# Reading a Charged and Greasy Epitope: An Antibody Fv on a Zinc Ribbon Protein

A binder for this site must satisfy two kinds of chemistry at once. One side of the epitope is helical and crowded with charge, with Arg12, Arg20, Lys32, Asp33, Asp35 and Glu36 lying close together. The other is formed by strands and the cysteine-bearing loop, where greasy Met55, Ile57 and Leu75 sit among Lys47, Glu49 and Glu73. A side chain that suits one patch may be wasted, or repelled, a few residues away.

The target is a zinc ribbon domain-containing protein from Eubacteriales. The binder is an antibody Fv, with a heavy chain (HC) and a light chain (LC), numbered sequentially along each chain as shown. All structures and outcomes here are computed, not measured in an experiment.

Target: MMDAVKSVSTIRNFMGNAGRNTCNEYLYEALKDADEALQRQIPQKTKEETFDKDMKIGHVVFKAGTKVHHCPECLSMVTCSNNFCNRCGQALIW

Starting design: VH: EVQLQQSGAELVKPGASVKLSCKASGYTFTDDVMHWVKQRPGRGLEWIGRIRISIDRIKYNLKFKSKATLTVDKPSSTAYMQLSSLTSEDSAVYYCARSDEEFPNEFVYWGQGTTLTVSS VL: QAVVTQESALTTSPGETVTLTCRSSTGDVEGSPYPNWVQEKPRHLFTGLIGGLLKRFPGVPARFSGSLIGNKAALTITGAQTEDEAIYFCALIDGSDWVFGGGTKLTVL

At the start, HC Arg50, Arg52 and Arg57 reach polar or acidic target groups, while LC Tyr34, Leu53, Leu54 and Trp98 cover much of the greasier side. Each variant below is compared with the parent, meaning the best design so far.

## 1. HC D56Y

This swap in the second HC CDR loop leaves predicted binding about where it was, so the starting design remains the parent. Asp56 makes a backbone hydrogen bond to target Arg12. Tyr56 keeps that bond and adds packing on Arg12, while HC Tyr60 loses its backbone hydrogen bond to Glu36. The extra packing may simply be offset by that loss.

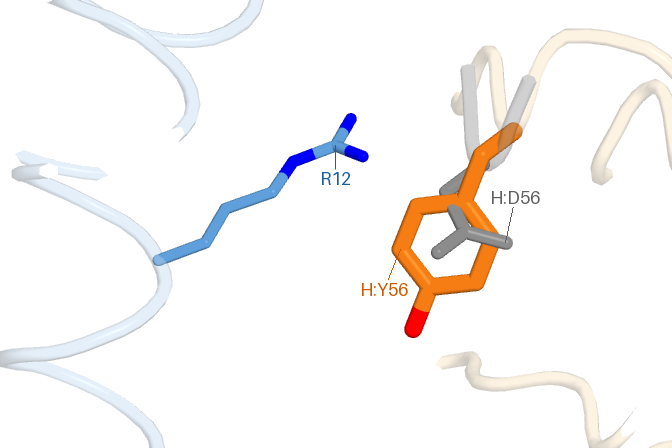
HC D56Y beside target Arg12, with the old side chain in gray, the new one in orange and the target's residue in blue. Here and below, any dashes link polar atoms that lie close in one sampled model; the text follows the consensus of the predictions, so the two can differ.

## 2. HC P104Y

With tyrosine at this position in the third HC CDR loop, the variant is more likely to bind, by the model, and becomes the new parent. Pro104 packs only on target Lys47. Tyr104 spreads over Lys47, Glu49, Pro72 and Leu75, and neighboring HC Asn105 gains a side-chain hydrogen bond to the backbone of Glu73. A large aromatic ring with a polar edge plausibly suits this mixed surface better than a small proline.

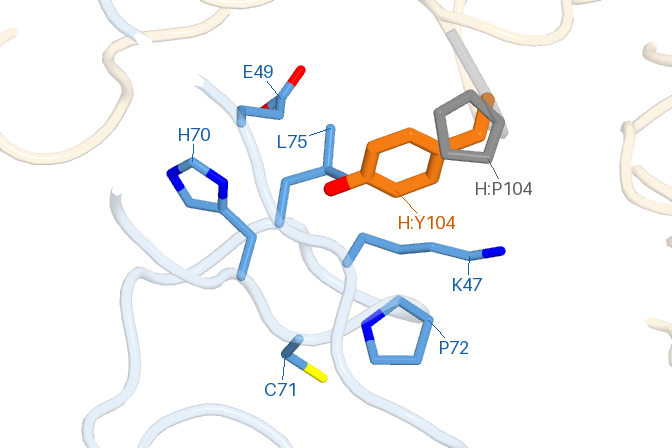
HC P104Y among target residues Lys47, Glu49, Pro72 and Leu75.

## 3. HC V33N + HC N105P + LC L54G

The modelled interaction gets weaker when these three swaps are made together, and the parent stays. HC position 33 has no steady target contact before or after. Pro105 still packs on Leu75 but loses the side-chain hydrogen bond to the backbone of Glu73. In the second LC CDR loop, Leu54 packs on Met55, whereas Gly54 only grazes it. Lost polar and greasy contacts both fit the result, but the trio cannot say which matters more.

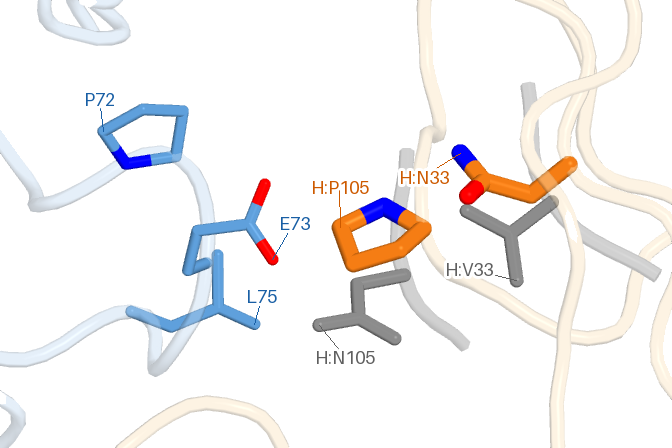
HC N105P and V33N near target residues Pro72, Glu73 and Leu75.

## 4. LC P33M

Methionine here, in the first LC CDR loop, makes the variant less likely to bind, by the model; the parent is unchanged. Pro33 packs on target Ile57, and Met33 finds no steady contact at all. HC Arg52 gains a salt bridge with Glu73, yet this does not rescue the prediction. Methionine is greasy too, but it is also more flexible, which may make its contact harder to hold.

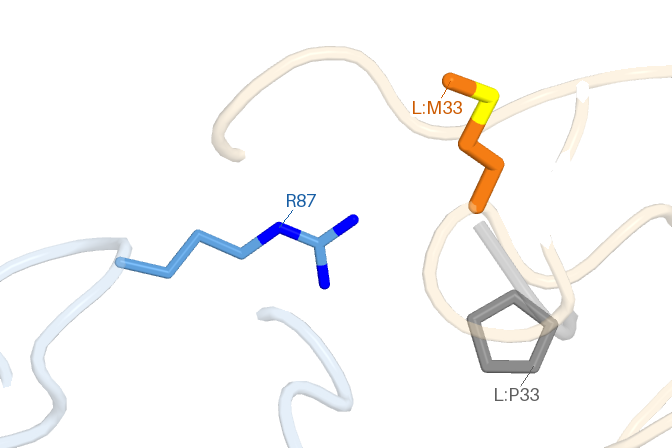
LC P33M near target Arg87, with the old binder laid onto the new pose.

## 5. HC I58W

Changing this second-loop HC residue to tryptophan brings no clear change in the model's ranking, and the parent is kept. Ile58 only brushes Arg12 and Gln39. Trp58 packs on Arg12, Met15 and Asp35, and HC Arg52 gains a salt bridge with Glu73. On paper that is a richer interface, so the contacts do not explain the flat result.

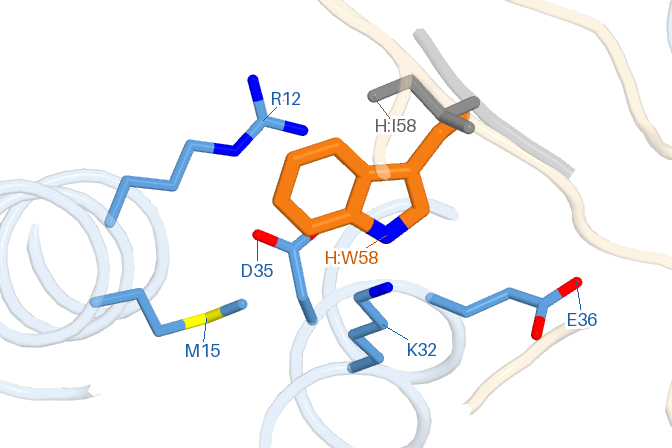
HC I58W against target helix residues Arg12, Met15 and Asp35.

## 6. LC E30P + LC G31Q + LC Y34F

These three swaps in the first LC CDR loop weaken the modelled interaction by a large margin, so the parent stands. Glu30 packs on target Gly58; Pro30 has no steady contact. Gly31 trades a backbone hydrogen bond to Arg87 for glutamine packing on Ile57. Tyr34 hydrogen-bonds to His70 and packs on His70 and Leu75, while Phe34 packs on Met55 and Ile57 instead. HC Asn105 also loses its contacts with Glu73 and Leu75. The loop seems to settle differently, but no single swap can be blamed.

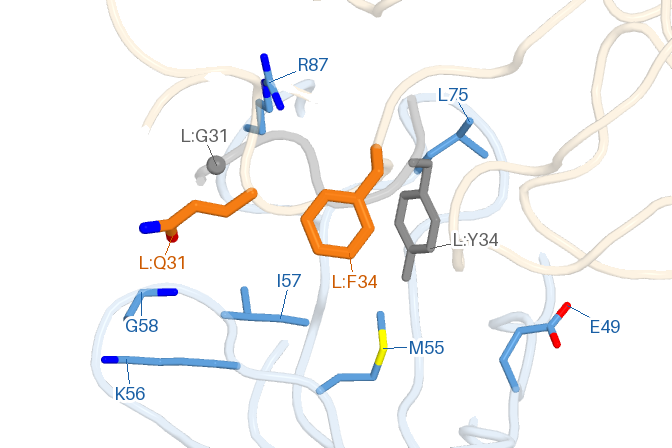
LC Y34F and G31Q near target residues Met55, Ile57, Leu75 and Arg87.

## 7. LC Y34R

Taken alone, this exchange of tyrosine for arginine is predicted to bind about as well as the parent, which is retained. The contacts with His70 disappear, but Arg34 forms a salt bridge with target Glu49 and still packs on Leu75. An opposite charge near Glu49 probably compensates for the lost tyrosine contacts. The position therefore accepts more than one chemistry.

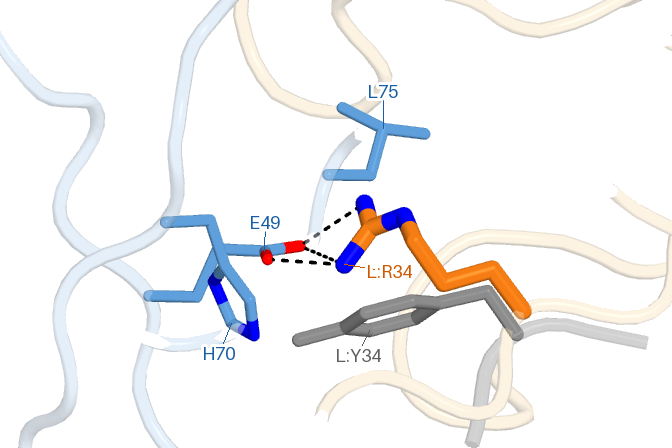
LC Y34R near target residues Glu49, His70 and Leu75.

## 8. HC D56E + HC I58W + LC V29E

Together these swaps strengthen the modelled interaction, and the variant becomes the new parent. Asp56 makes a salt bridge and a backbone hydrogen bond with Arg12; Glu56 keeps only the latter. Trp58 replaces a glancing isoleucine with packing on Arg12, Met15, Asp35 and Glu36, plus a backbone hydrogen bond to Gln39. LC position 29 has no steady target contact either way. Trp58 supplies the most visible new contacts, but I58W alone gave no clear gain, so the credit belongs to the combination.

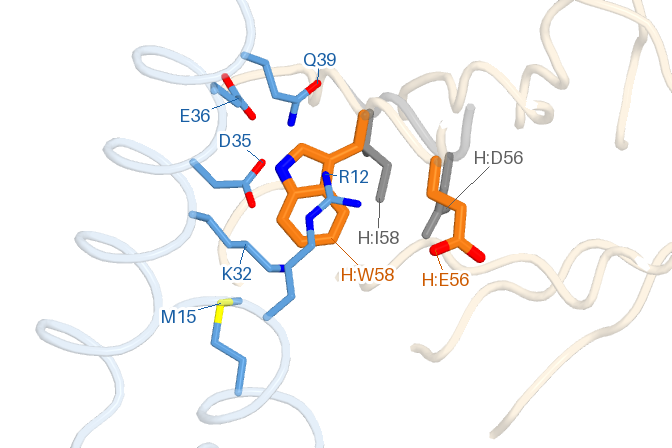
HC I58W and D56E near target residues Arg12, Met15, Asp35, Glu36 and Gln39.

## 9. HC R50K + HC K59E + LC E30Q

This set is less likely to bind than the parent, by the model, and is set aside. Lys50 keeps the salt bridge with target Glu73 and hydrogen-bonds to its backbone. Glu59 pairs with Arg40 but also lies near Glu73, a like charge. LC Gln30 loses the backbone hydrogen bond that Glu30 makes to Arg87. Repulsion between Glu59 and Glu73 may contribute, though the swaps were not separated.

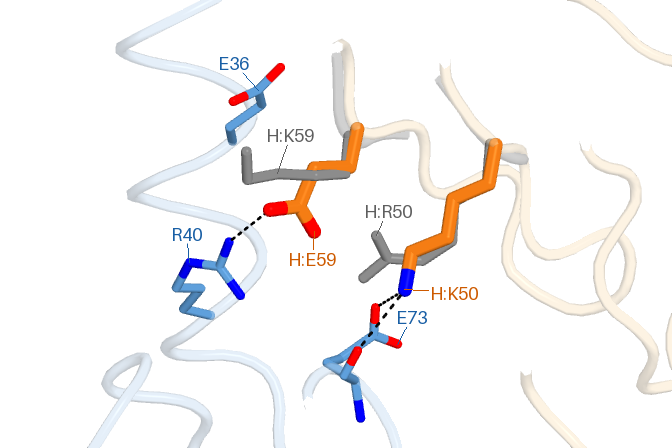
HC K59E and R50K near target residues Glu36, Arg40 and Glu73.

## 10. HC N105W

Tryptophan at this third-loop HC position leaves the prediction essentially level, and the parent remains. Asn105 has a side-chain hydrogen bond to the backbone of Glu73. Trp105 gives that up and packs on Pro72 and Leu75. Elsewhere, HC Arg52 loses its hydrogen bond to the backbone of Pro72. Greasy packing here appears to be a fair trade for polar contact, not an improvement on it.

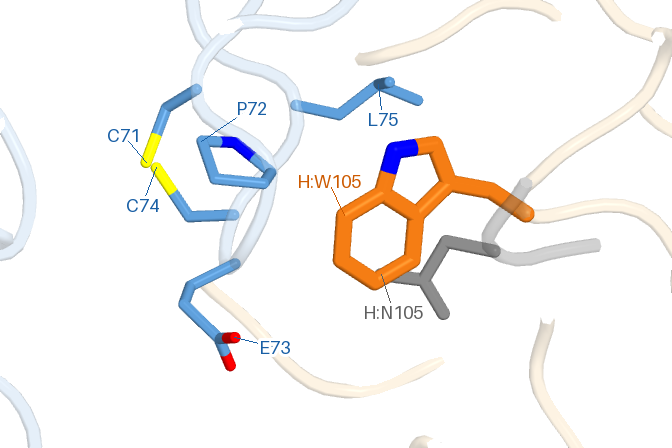
HC N105W near target residues Pro72, Glu73 and Leu75.

## 11. HC R57A

Cutting this second-loop arginine back to alanine hardly moves predicted binding, and the parent is kept. Arg57 packs on target Gln39 and Gln44 and hydrogen-bonds to the backbone of Ile42. Ala57 only skims Arg12 and Gln39. Meanwhile HC Ile55 begins to pack on Gln44 and HC Tyr104 on Glu49, and these gains may cover the loss.

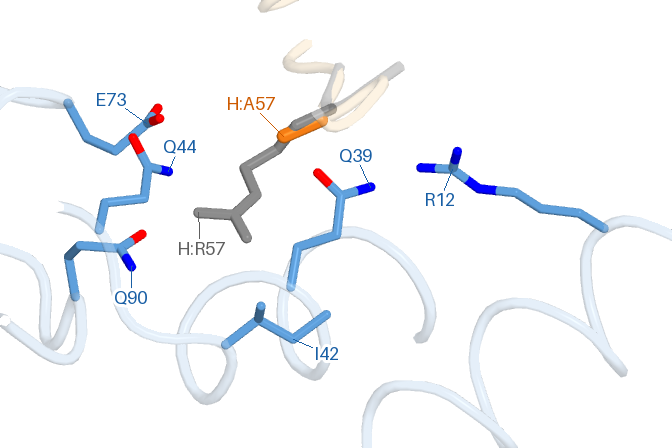
HC R57A near target residues Gln39, Ile42 and Gln44.

## 12. LC K55H

Histidine in place of this second-loop lysine weakens the modelled interaction, so the parent holds. Lys55 forms a salt bridge with target Asp52, packs on it and hydrogen-bonds to the backbone of Thr50. His55 keeps none of these. HC Phe103 gains packing on Lys47, His70 and Leu75, but HC Tyr104 and Asn105 lose contacts nearby. The shorter histidine, less reliably charged, is probably a poor substitute beside an aspartate.

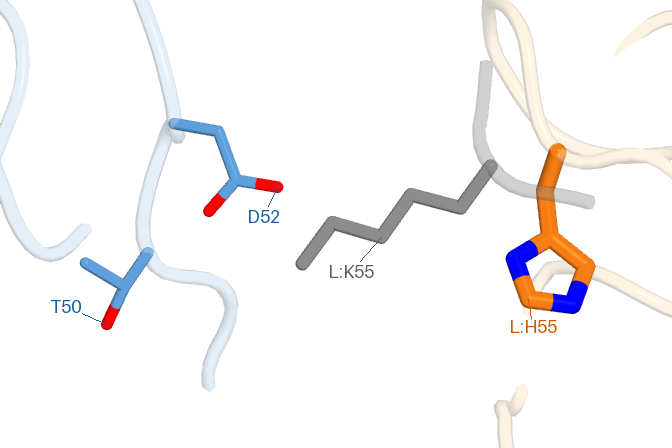
LC K55H near target residues Thr50 and Asp52.

## 13. HC E56D + HC W58I + LC I93A

The model sees little difference between this variant and the parent, which stays in place. Asp56 preserves the backbone hydrogen bond to Arg12. Ile58 loses all of tryptophan's steady contacts, and LC Ala93 merely grazes Cys74 where Ile93 packs on Cys74 and Leu75. So much lost contact at no clear cost is not explained by the contacts, and it cautions against assigning Trp58 a large value.

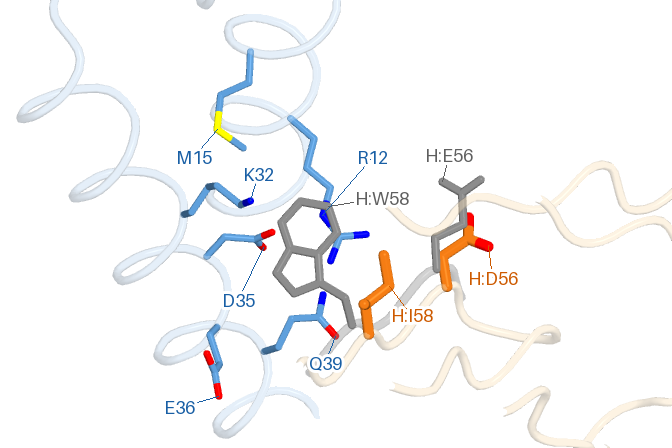
HC W58I and E56D near target residues Arg12, Met15, Asp35, Glu36 and Gln39.

## 14. LC G95L

Leucine in the third LC CDR loop neither helps nor hurts noticeably in the prediction, and the parent is retained. Gly95 only skims Cys74 and Arg87, whereas Leu95 packs on Arg87. HC Tyr104 also gains packing on Glu49, but HC Arg52 loses its hydrogen bond to the backbone of Pro72. A greasy side chain against a charged arginine probably adds little.

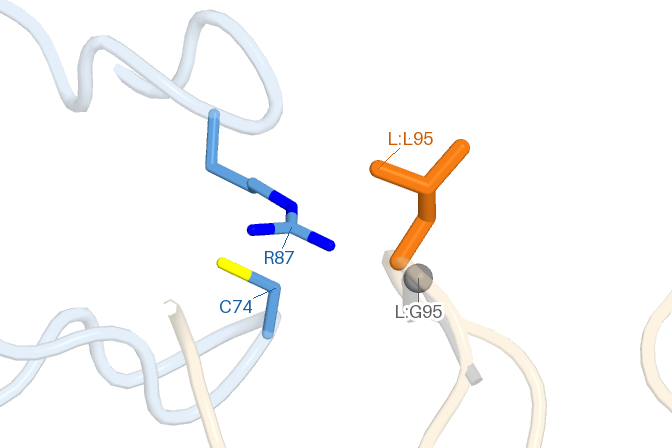
LC G95L near target residues Cys74 and Arg87.

## 15. HC R57Y

Tyrosine at position 57 makes the variant more likely to bind, by the model, and it becomes the new parent. Tyr57 keeps the packing on Gln39 and Gln44 while giving up arginine's hydrogen bond to the backbone of Ile42. HC Ile55 gains packing on Gln44 and HC Tyr104 on Glu49, just as with R57A. Since alanine brought those gains without a better ranking, the tyrosine's own packing is the likely difference.

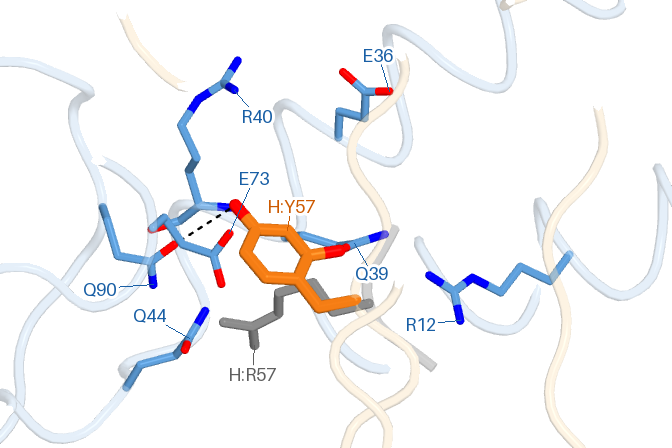
HC R57Y near target residues Gln39 and Gln44.

## 16. LC S32M + LC I93F + LC G95V

Grouped together, these LC swaps are predicted to bind less well, and the parent stays. Phe93 packs on Cys74 and Leu75 just as Ile93 does. Met32 and Val95 make only glancing contacts. Across the interface, HC Arg50 loses its hydrogen bond to the backbone of Glu73, and HC Tyr104 loses one to Glu49. Added bulk may disturb the fit, but the trio does not show which swap is responsible.

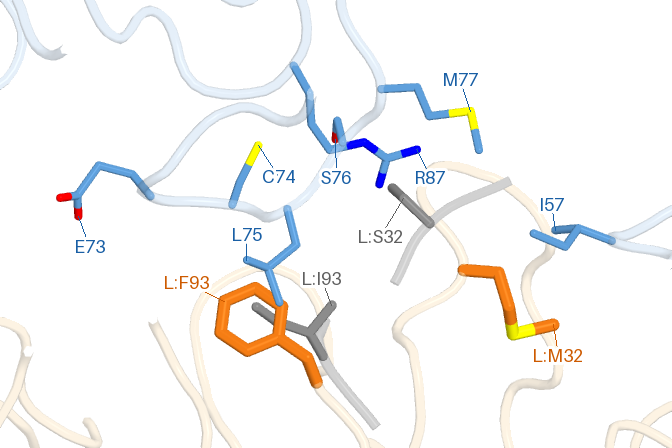
LC I93F and S32M near target residues Ile57, Cys74, Leu75 and Arg87.

## 17. HC R52D

Reversing the charge at this second-loop position makes binding far less likely, by the model, and the parent is unchanged. Arg52 forms a salt bridge with target Glu73 and hydrogen bonds to Gln44 and the backbone of Pro72, despite lying near like-charged Lys47. Asp52 has no steady target contact. HC Arg50 also loses its hydrogen bond to the backbone of Glu73. An acid is likely to be a poor neighbor for Glu73.

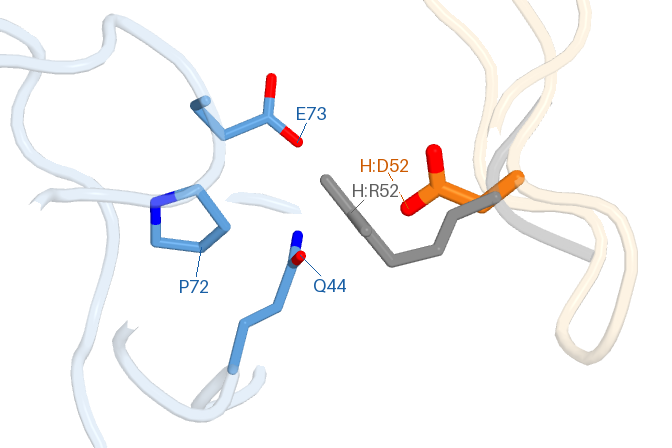
HC R52D near target residues Gln44, Pro72 and Glu73.

## The best design

The best design is the variant from R57Y, which carries HC P104Y, D56E, I58W and R57Y with LC V29E. Its modelled interaction is far stronger than that of the starting design, and its predicted pose is confident.

Final design: VH: EVQLQQSGAELVKPGASVKLSCKASGYTFTDDVMHWVKQRPGRGLEWIGRIRISIEYWKYNLKFKSKATLTVDKPSSTAYMQLSSLTSEDSAVYYCARSDEEFYNEFVYWGQGTTLTVSS VL: QAVVTQESALTTSPGETVTLTCRSSTGDEEGSPYPNWVQEKPRHLFTGLIGGLLKRFPGVPARFSGSLIGNKAALTITGAQTEDEAIYFCALIDGSDWVFGGGTKLTVL

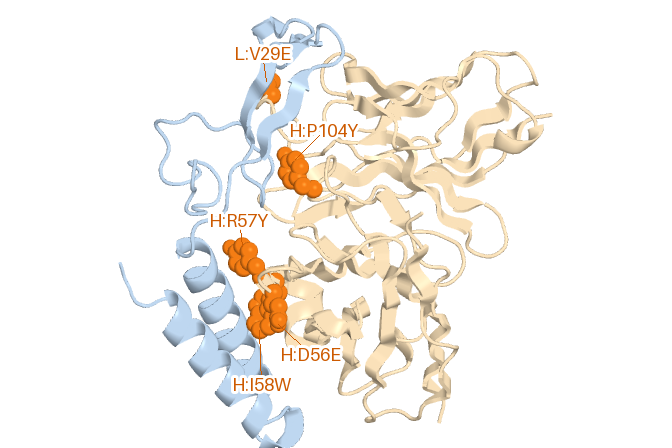
The whole final complex, with the target in pale blue, the binder in pale orange and the side chains that differ from the start as orange spheres.

## What this target wants from a binder

The predictions favor a basic side chain at HC position 52, where arginine serves Glu73, Gln44 and Pro72 and aspartate fails badly. They also favor arginine at HC 50, though lysine was tried only in company. At LC 55 they favor lysine, which answers Asp52 where histidine does not.

Tyrosine is the preferred choice at HC 104, over a mixed patch, and at HC 57, over two glutamines. Tryptophan at HC 58 belongs to an improved combination, but its own value remains doubtful. HC 56 keeps its backbone bond to Arg12 with aspartate, glutamate or tyrosine.

On the LC side, proline is favored over methionine at position 33. Position 34 tolerates tyrosine or arginine, and HC 105 tolerates asparagine or tryptophan. What the predictions advise against is acid facing Glu73, loss of the lysine beside Asp52, and bundled changes to the first LC loop. Extra contacts alone are no guarantee of a better prediction.